Nanobody design against an archaeal ArnR1-like protein

The target is an ArnR1-like winged helix-turn-helix domain-containing protein from unclassified Archaea.

Target sequence: MDSSLEQVLGDDEINNLIITVLSDMNAMIIFNQISNSSINSEKVYFYISDAVTKKDYEAGLNKLVKLGMIRLEQDEISLTYKAIQVGNYIRNNL

Starting nanobody, numbered sequentially rather than by an antibody scheme: QVQLVESGGGLVQPGRSLRLSCAASGYTISKYFSAWYRQAPGKQRELVASIFKSGTPIYADSVKGRFTISRDNGKNTVYLQMNSLKPEDTAVYYCNVGGSGYWGQGTQVTVSS

Here is the predicted structure of the unmutated complex.
Amino acid sequence: MDSSLEQVLGDDEINNLIITVLSDMNAMIIFNQISNSSINSEKVYFYISDAVTKKDYEAGLNKLVKLGMIRLEQDEISLTYKAIQVGNYIRNNL
Amino acid sequence: QVQLVESGGGLVQPGRSLRLSCAASGYTISKYFSAWYRQAPGKQRELVASIFKSGTPIYADSVKGRFTISRDNGKNTVYLQMNSLKPEDTAVYYCNVGGSGYWGQGTQVTVSS
Repeated sequence: MDSSLEQVLGDDEINNLIITVLSDMNAMIIFNQISNSSINSEKVYFYISDAVTKKDYEAGLNKLVKLGMIRLEQDEISLTYKAIQVGNYIRNNL
Repeated sequence: QVQLVESGGGLVQPGRSLRLSCAASGYTISKYFSAWYRQAPGKQRELVASIFKSGTPIYADSVKGRFTISRDNGKNTVYLQMNSLKPEDTAVYYCNVGGSGYWGQGTQVTVSS
């Protein structure tokens, strides 16, 4: 997984990732809050806590980690190269 | 504050069509993506279609070519045109705007002979 996080994705792979994230409601809500820079996980949770429980937040966060979309280190969330490509694709094409 | 109201569901025979509507208030749909999800009994809610800010749609494989998502920004409403309905399309349909945690009550679609 780690080496694949640095690969350039094709359009089919990007579209599949978009569908996968949109299909997981907790992951979708979290991903919608993350920008290009790193952010503290408590701050993200604070912004969406009216919409998700802490348990669901942690599940969605874990989903994004497993998809290779984010890194979570010492409560800091950062976007992977995979997620940056998905974000660029959305911005340029959607 | 944010309200989403789904409507247009019903009981129909296979091969027929329905058009679902999602009227949003407290939220401007033109500024965000919108999506339709569905949940069949005993199953998890699954994505049906989304429409991005640009108007570009994405569809689940199971509905491609049969369903069309659209919106009317002036009415702040998202639509799902469902053609060639099949029994496996039976579900409660929900809309979501902007990836928010807010959902409407859903609208039941039942496809049965």

All structures and binding outcomes here are computed predictions, not assay results.

1. Q: Binder G101, in CDR3, grazes target I29 and A51. What is the predicted binding outcome of G101F? A: Essentially unchanged, so the starting design stays. The ring rests on target A51, apparently adding little.

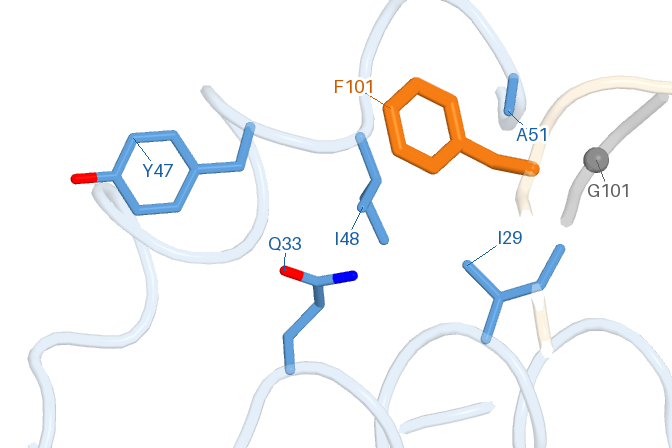
G101F near target I29, Y47, I48 and A51, with the old side chain gray, the new one orange and target residues blue. In every panel, a dashed line is a polar contact in that particular model; the discussion ignores those that don't recur across predictions.

2. Q: Binder G99, in CDR3, lightly touches target M28 and I29. Is G99Y likely to reinforce the interaction? A: No, it likely undermines it. No reliable pose emerges, so contacts cannot explain why.

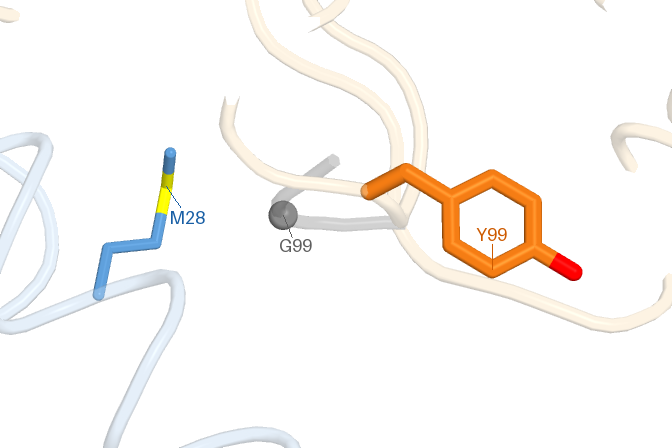
G99Y beside target M28, overlaid on the earlier pose.

3. Q: In CDR2, binder F52 packs against target I90 and L94, and binder Y59 grazes target I19; CDR3's S100 grazes target I29. How do F52I, Y59W and S100I affect the bound state? A: It is predicted to be destabilised, with no dependable pose. Losing the ring at 52 may cost packing, but no change is isolated.

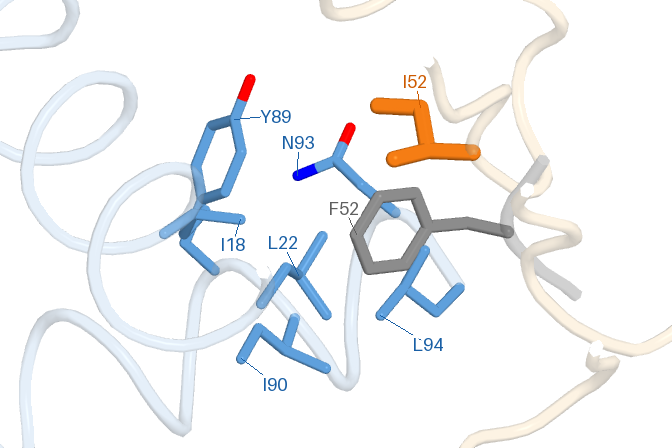
F52I among target I18, L22, I90 and L94.

4. Q: Binder F33, in CDR1, lies against target L22 and M28. In CDR2, F52 meets target I90 and L94, and I58 meets target I19. Do F33W, F52P and I58Q make the binder stickier? A: No, far less sticky in the prediction, and its placement is uncertain. Disturbing several hydrophobic contacts at once is a plausible cause.

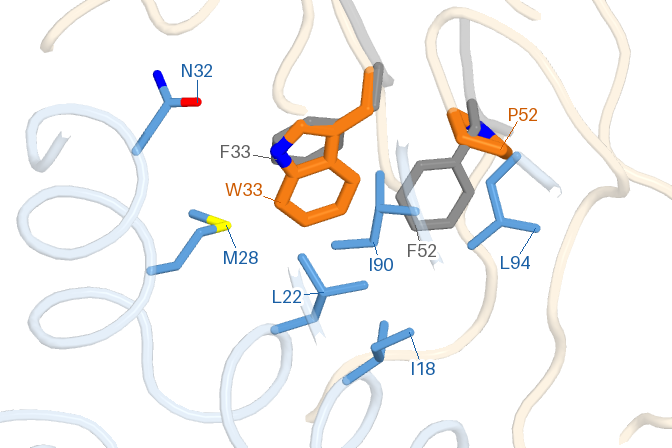
F33W and F52P near target L22, M28, I90 and L94, overlaid on the earlier pose.

5. Q: Binder F52 rests on target I90 and L94, and binder I58 on target I19. What binding outcome is expected from F52A with I58F? A: Impaired binding, without a trustworthy pose. A ring at 58 may be unable to make up for the one removed at 52.

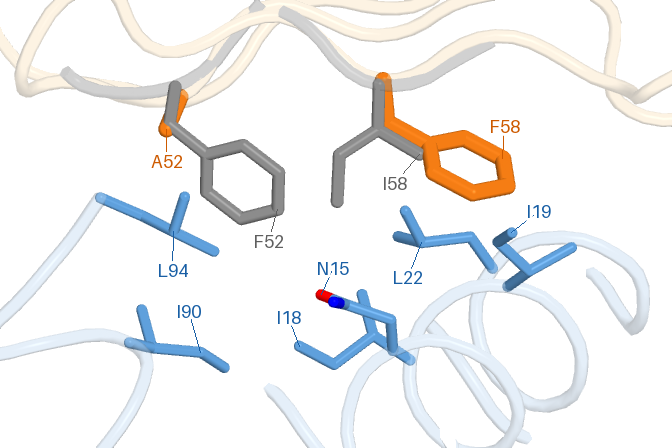
F52A and I58F near target I19, L22, I90 and L94, overlaid on the earlier pose.

6. Q: Binder G101 only skims target I29 and A51. Is G101K likely to reinforce the interaction? A: Yes, likely reinforced, making this the best design so far. K101 forms a salt bridge with target D50, hydrogen-bonds to the target's Y47 backbone and packs against its Y47 and I48. Elsewhere, binder F52 gains target I18 and L22, the binder's G99 backbone hydrogen-bonds to target N32, and binder Y37 loses its packing against target L22. Since phenylalanine at 101 makes little difference, lysine's charged, hydrogen-bonding tip probably supplies the benefit.

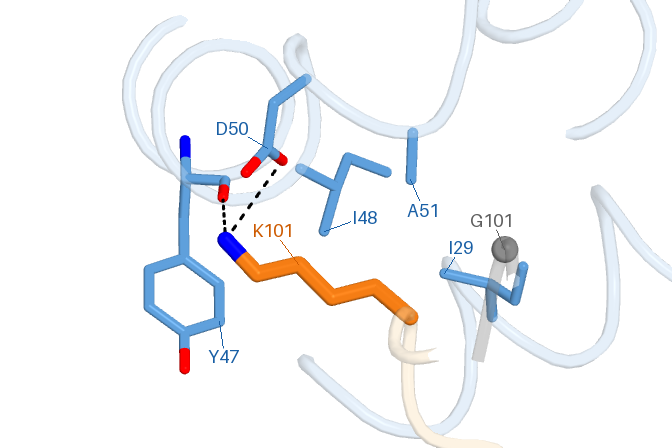
G101K with target Y47, I48, D50 and A51.

7. Q: Binder I58 now grazes target I19, the binder's G99 backbone bonds to target N32, and binder K101 engages target Y47, I48 and D50. What do I58W, G99I and K101W do to the bound state? A: It is predicted to be greatly destabilised. The pose is unresolved, but tryptophan cannot keep the salt bridge, which probably contributes.

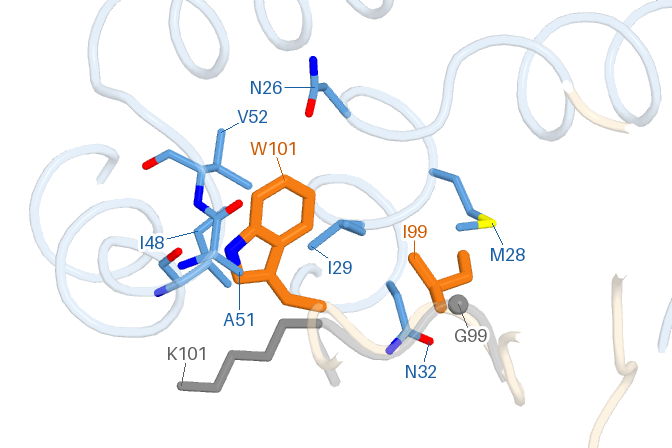
K101W and G99I near target M28, I29, N32 and I48, overlaid on the earlier pose.

8. Q: Binder Y32, in CDR1, has no lasting target contact, while the binder's G99 backbone bonds to target N32. Do Y32Q and G99Y make the binder stickier? A: Yes, it is predicted to be stickier, and both carry forward. Y99 packs against target L22, M28 and N32, while binder Q32 makes no steady contact. Binder K101 trades packing against target Y47 for I29 and A51, and binder F33 and F52 lose target M28 and L22, respectively. The new ring plausibly covers hydrophobic surface. Yet G99Y alone fares worse in variant 2, so any benefit seems to depend on K101, Q32 or both.

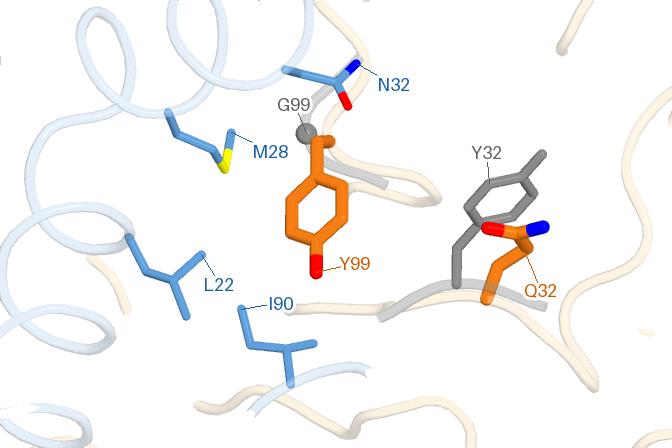
G99Y and Y32Q, with target L22, M28, N32 and I90.

9. Q: Binder F52 contacts target I18, I90 and L94; binder S100 brushes target I29; binder K101 engages target I29, Y47, I48, D50 and A51. What is the predicted outcome of F52P, S100W and K101H? A: Severely impaired binding, with no reliable pose. Proline removes an aromatic contact and histidine is shorter than lysine and mostly uncharged, so two anchors may be weakened together.

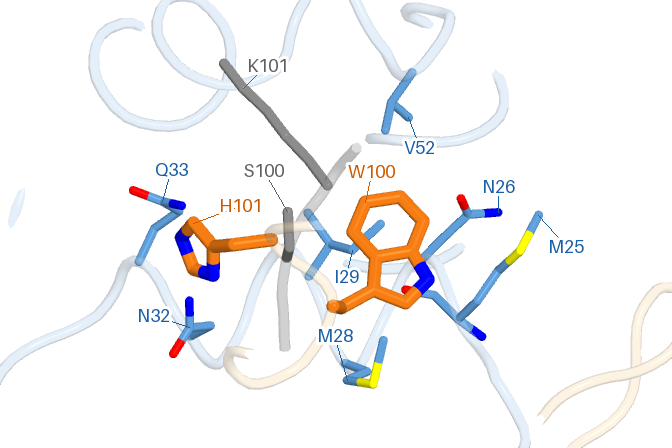
K101H and S100W near target M25, M28, I29 and N32, overlaid on the earlier pose.

10. Q: Binder F33 rests on target L22, CDR2's K53 grazes target R91 and L94, and binder I29 and P57 lack steady contacts. Are I29V, F33R, K53R and P57T likely to reinforce the interaction? A: Yes, likely reinforced, and all four join the best design so far. R33 keeps the L22 contact. R53 hydrogen-bonds to the target's R91 backbone and meets target L94 through packing and a backbone-to-backbone hydrogen bond. Binder V29 and T57 stay unengaged, binder F52 regains target L22, and binder I58 loosens from target I19. The new hydrogen bonds may help, though credit cannot be assigned.

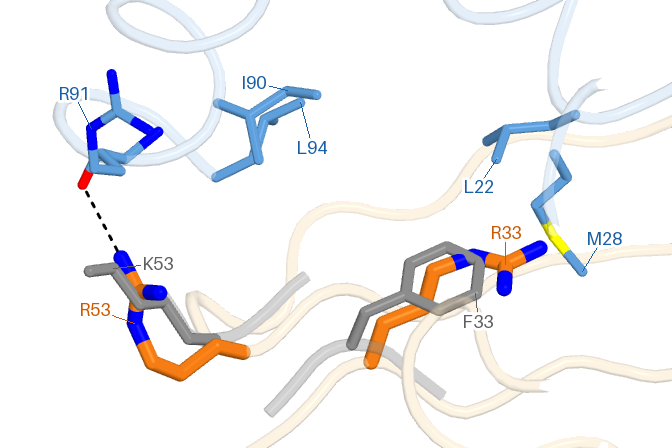
K53R and F33R with target L22, M28, R91 and L94.

11. Q: Binder R33 lies against target L22, and CDR3's N96 skims target M28. How do R33Y and N96H affect the bound state? A: The modelled complex is strongly destabilised. Y33 keeps target L22, H96 packs against target M28, and binder L47 gains target S23. These contacts do not explain the loss, though removing arginine's charge may matter.

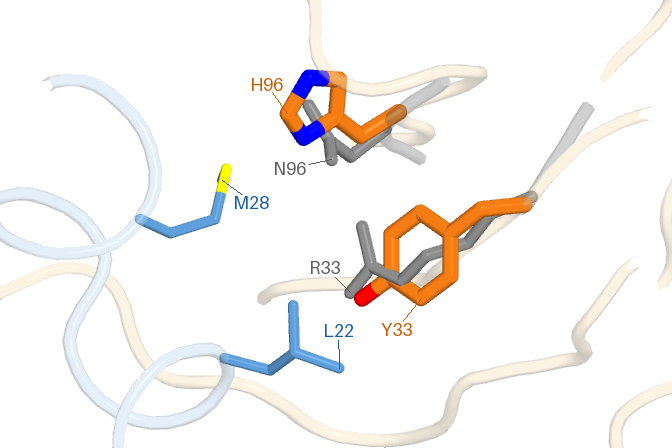
R33Y and N96H beside target L22 and M28.

12. Q: Binder K101 packs against target I29, D50 and A51, with its salt bridge to D50 and hydrogen bond to the Y47 backbone. Does K101Y make the binder stickier? A: No, it is expected to be far less sticky. Y101 retains I29 and A51 but loses both polar links, suggesting that packing cannot replace them.

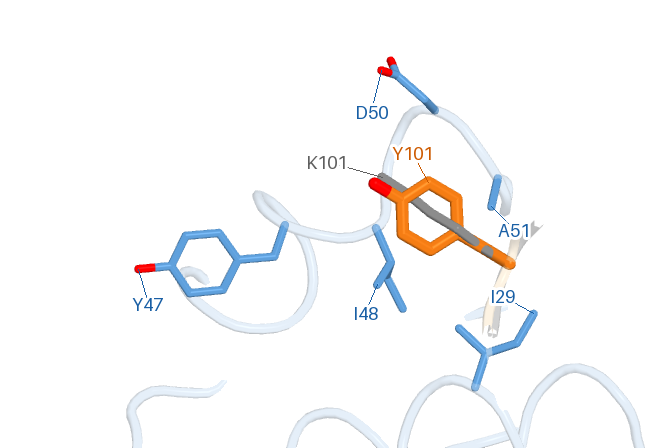
K101Y with target I29, Y47, D50 and A51.

13. Q: Binder R33 contacts target L22. What binding outcome is predicted for R33W alone? A: Greatly impaired binding. W33 touches target L22 and M28, binder L47 gains target S23, and binder F52 loses target L22. Together with variant 11, this suggests that a flexible, charged side chain suits this position better than a bulky ring, although no salt bridge appears for arginine.

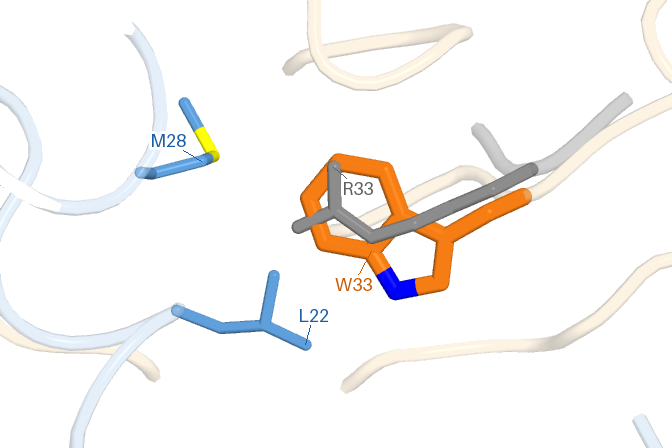
R33W beside target L22 and M28.

14. Q: Binder F52 meets target L22 and L94; CDR2's T56 meets target L94; binder Y99 covers target L22, M28, N32 and I90; binder K101 engages target I29, Y47, D50 and A51. Are F52Y, T56F, Y99E and K101S likely to reinforce the interaction? A: No, they likely undermine it severely, leaving the pose uncertain. Losing both the ring at 99 and the salt bridge at 101 could account for this.

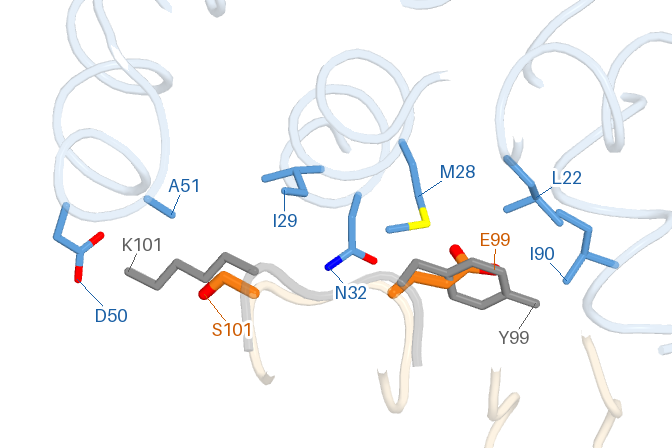
Y99E and K101S near target L22, M28, N32 and D50, overlaid on the earlier pose.

15. Q: Binder T28, in CDR1, has no persistent target contact. What impact does T28D have on the bound state? A: It is predicted to be about unaltered, so the best design so far stays. D28 also lacks steady contact, which probably explains this.

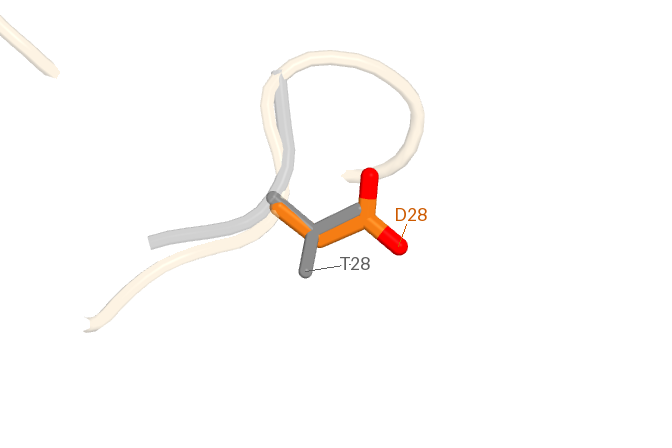
T28D, with no target residue close enough to draw.

16. Q: Binder T28 and S34 lack steady contacts, while binder I58 grazes target I19 and L22. Do T28D, S34T and I58L make the binder stickier? A: Yes, stickier by prediction, and all three are kept. L58 packs against target I19, while binder D28 and T34 remain unengaged. T28D alone is about neutral, so leucine's fit is a plausible cause, but an indirect effect of S34T is also possible.

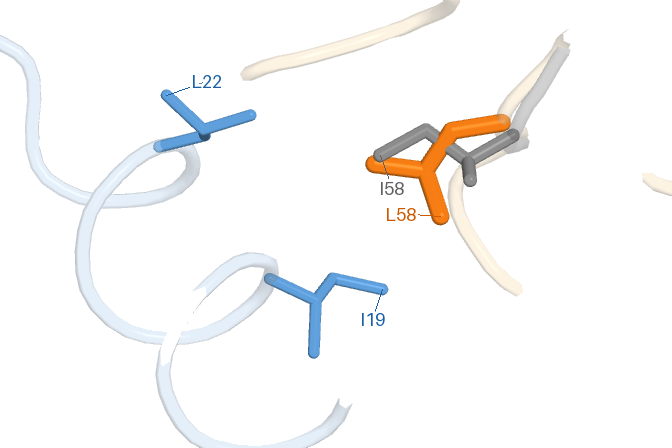
I58L beside target I19 and L22.

Variant 16 is the best overall, with a confidently modelled interface and far better predicted binding than the start. It carries T28D, I29V, Y32Q, F33R, S34T, K53R, P57T, I58L, G99Y and G101K.

Final sequence: QVQLVESGGGLVQPGRSLRLSCAASGYDVSKQRTAWYRQAPGKQRELVASIFRSGTTLYADSVKGRFTISRDNGKNTVYLQMNSLKPEDTAVYYCNVGYSKYWGQGTQVTVSS

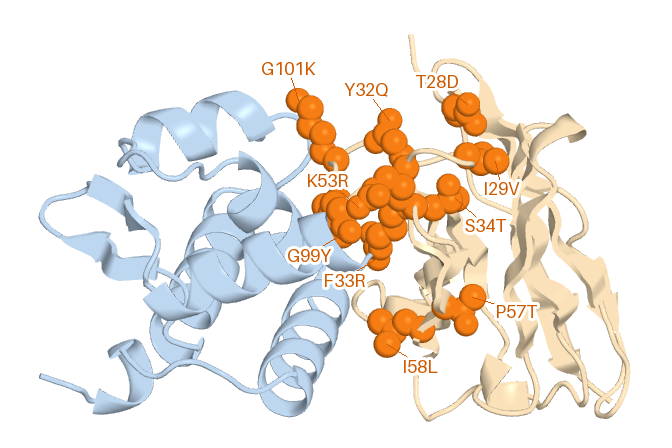
The final complex, with the target pale blue, the binder pale orange and side chains that differ from the start as orange spheres.

The predictions favor hydrophobic packing on the target's helices, supported by polar links. The clearest preferences are lysine at binder 101, reaching target D50 and the Y47 backbone, and arginine over tryptophan at binder 33, against target L22. Combined changes give more tentative support to four binder residues: aromatic F52 on target L22 and L94; aromatic Y99, when K101 and Q32 are present, across target L22, M28, N32 and I90; hydrogen-bonding R53 at the target's R91 backbone; and aliphatic L58 on target I19.

Binder S54 and T56 also meet target L94. Framework residues Y37, R45, L47 and W103 cover target L22, M25 and M28, though no variant tests them. The predictions argue against swapping R33 or K101 for rings, and every combination that replaces F52 fares worse. Added bulk or an extra contact does not by itself improve predicted binding.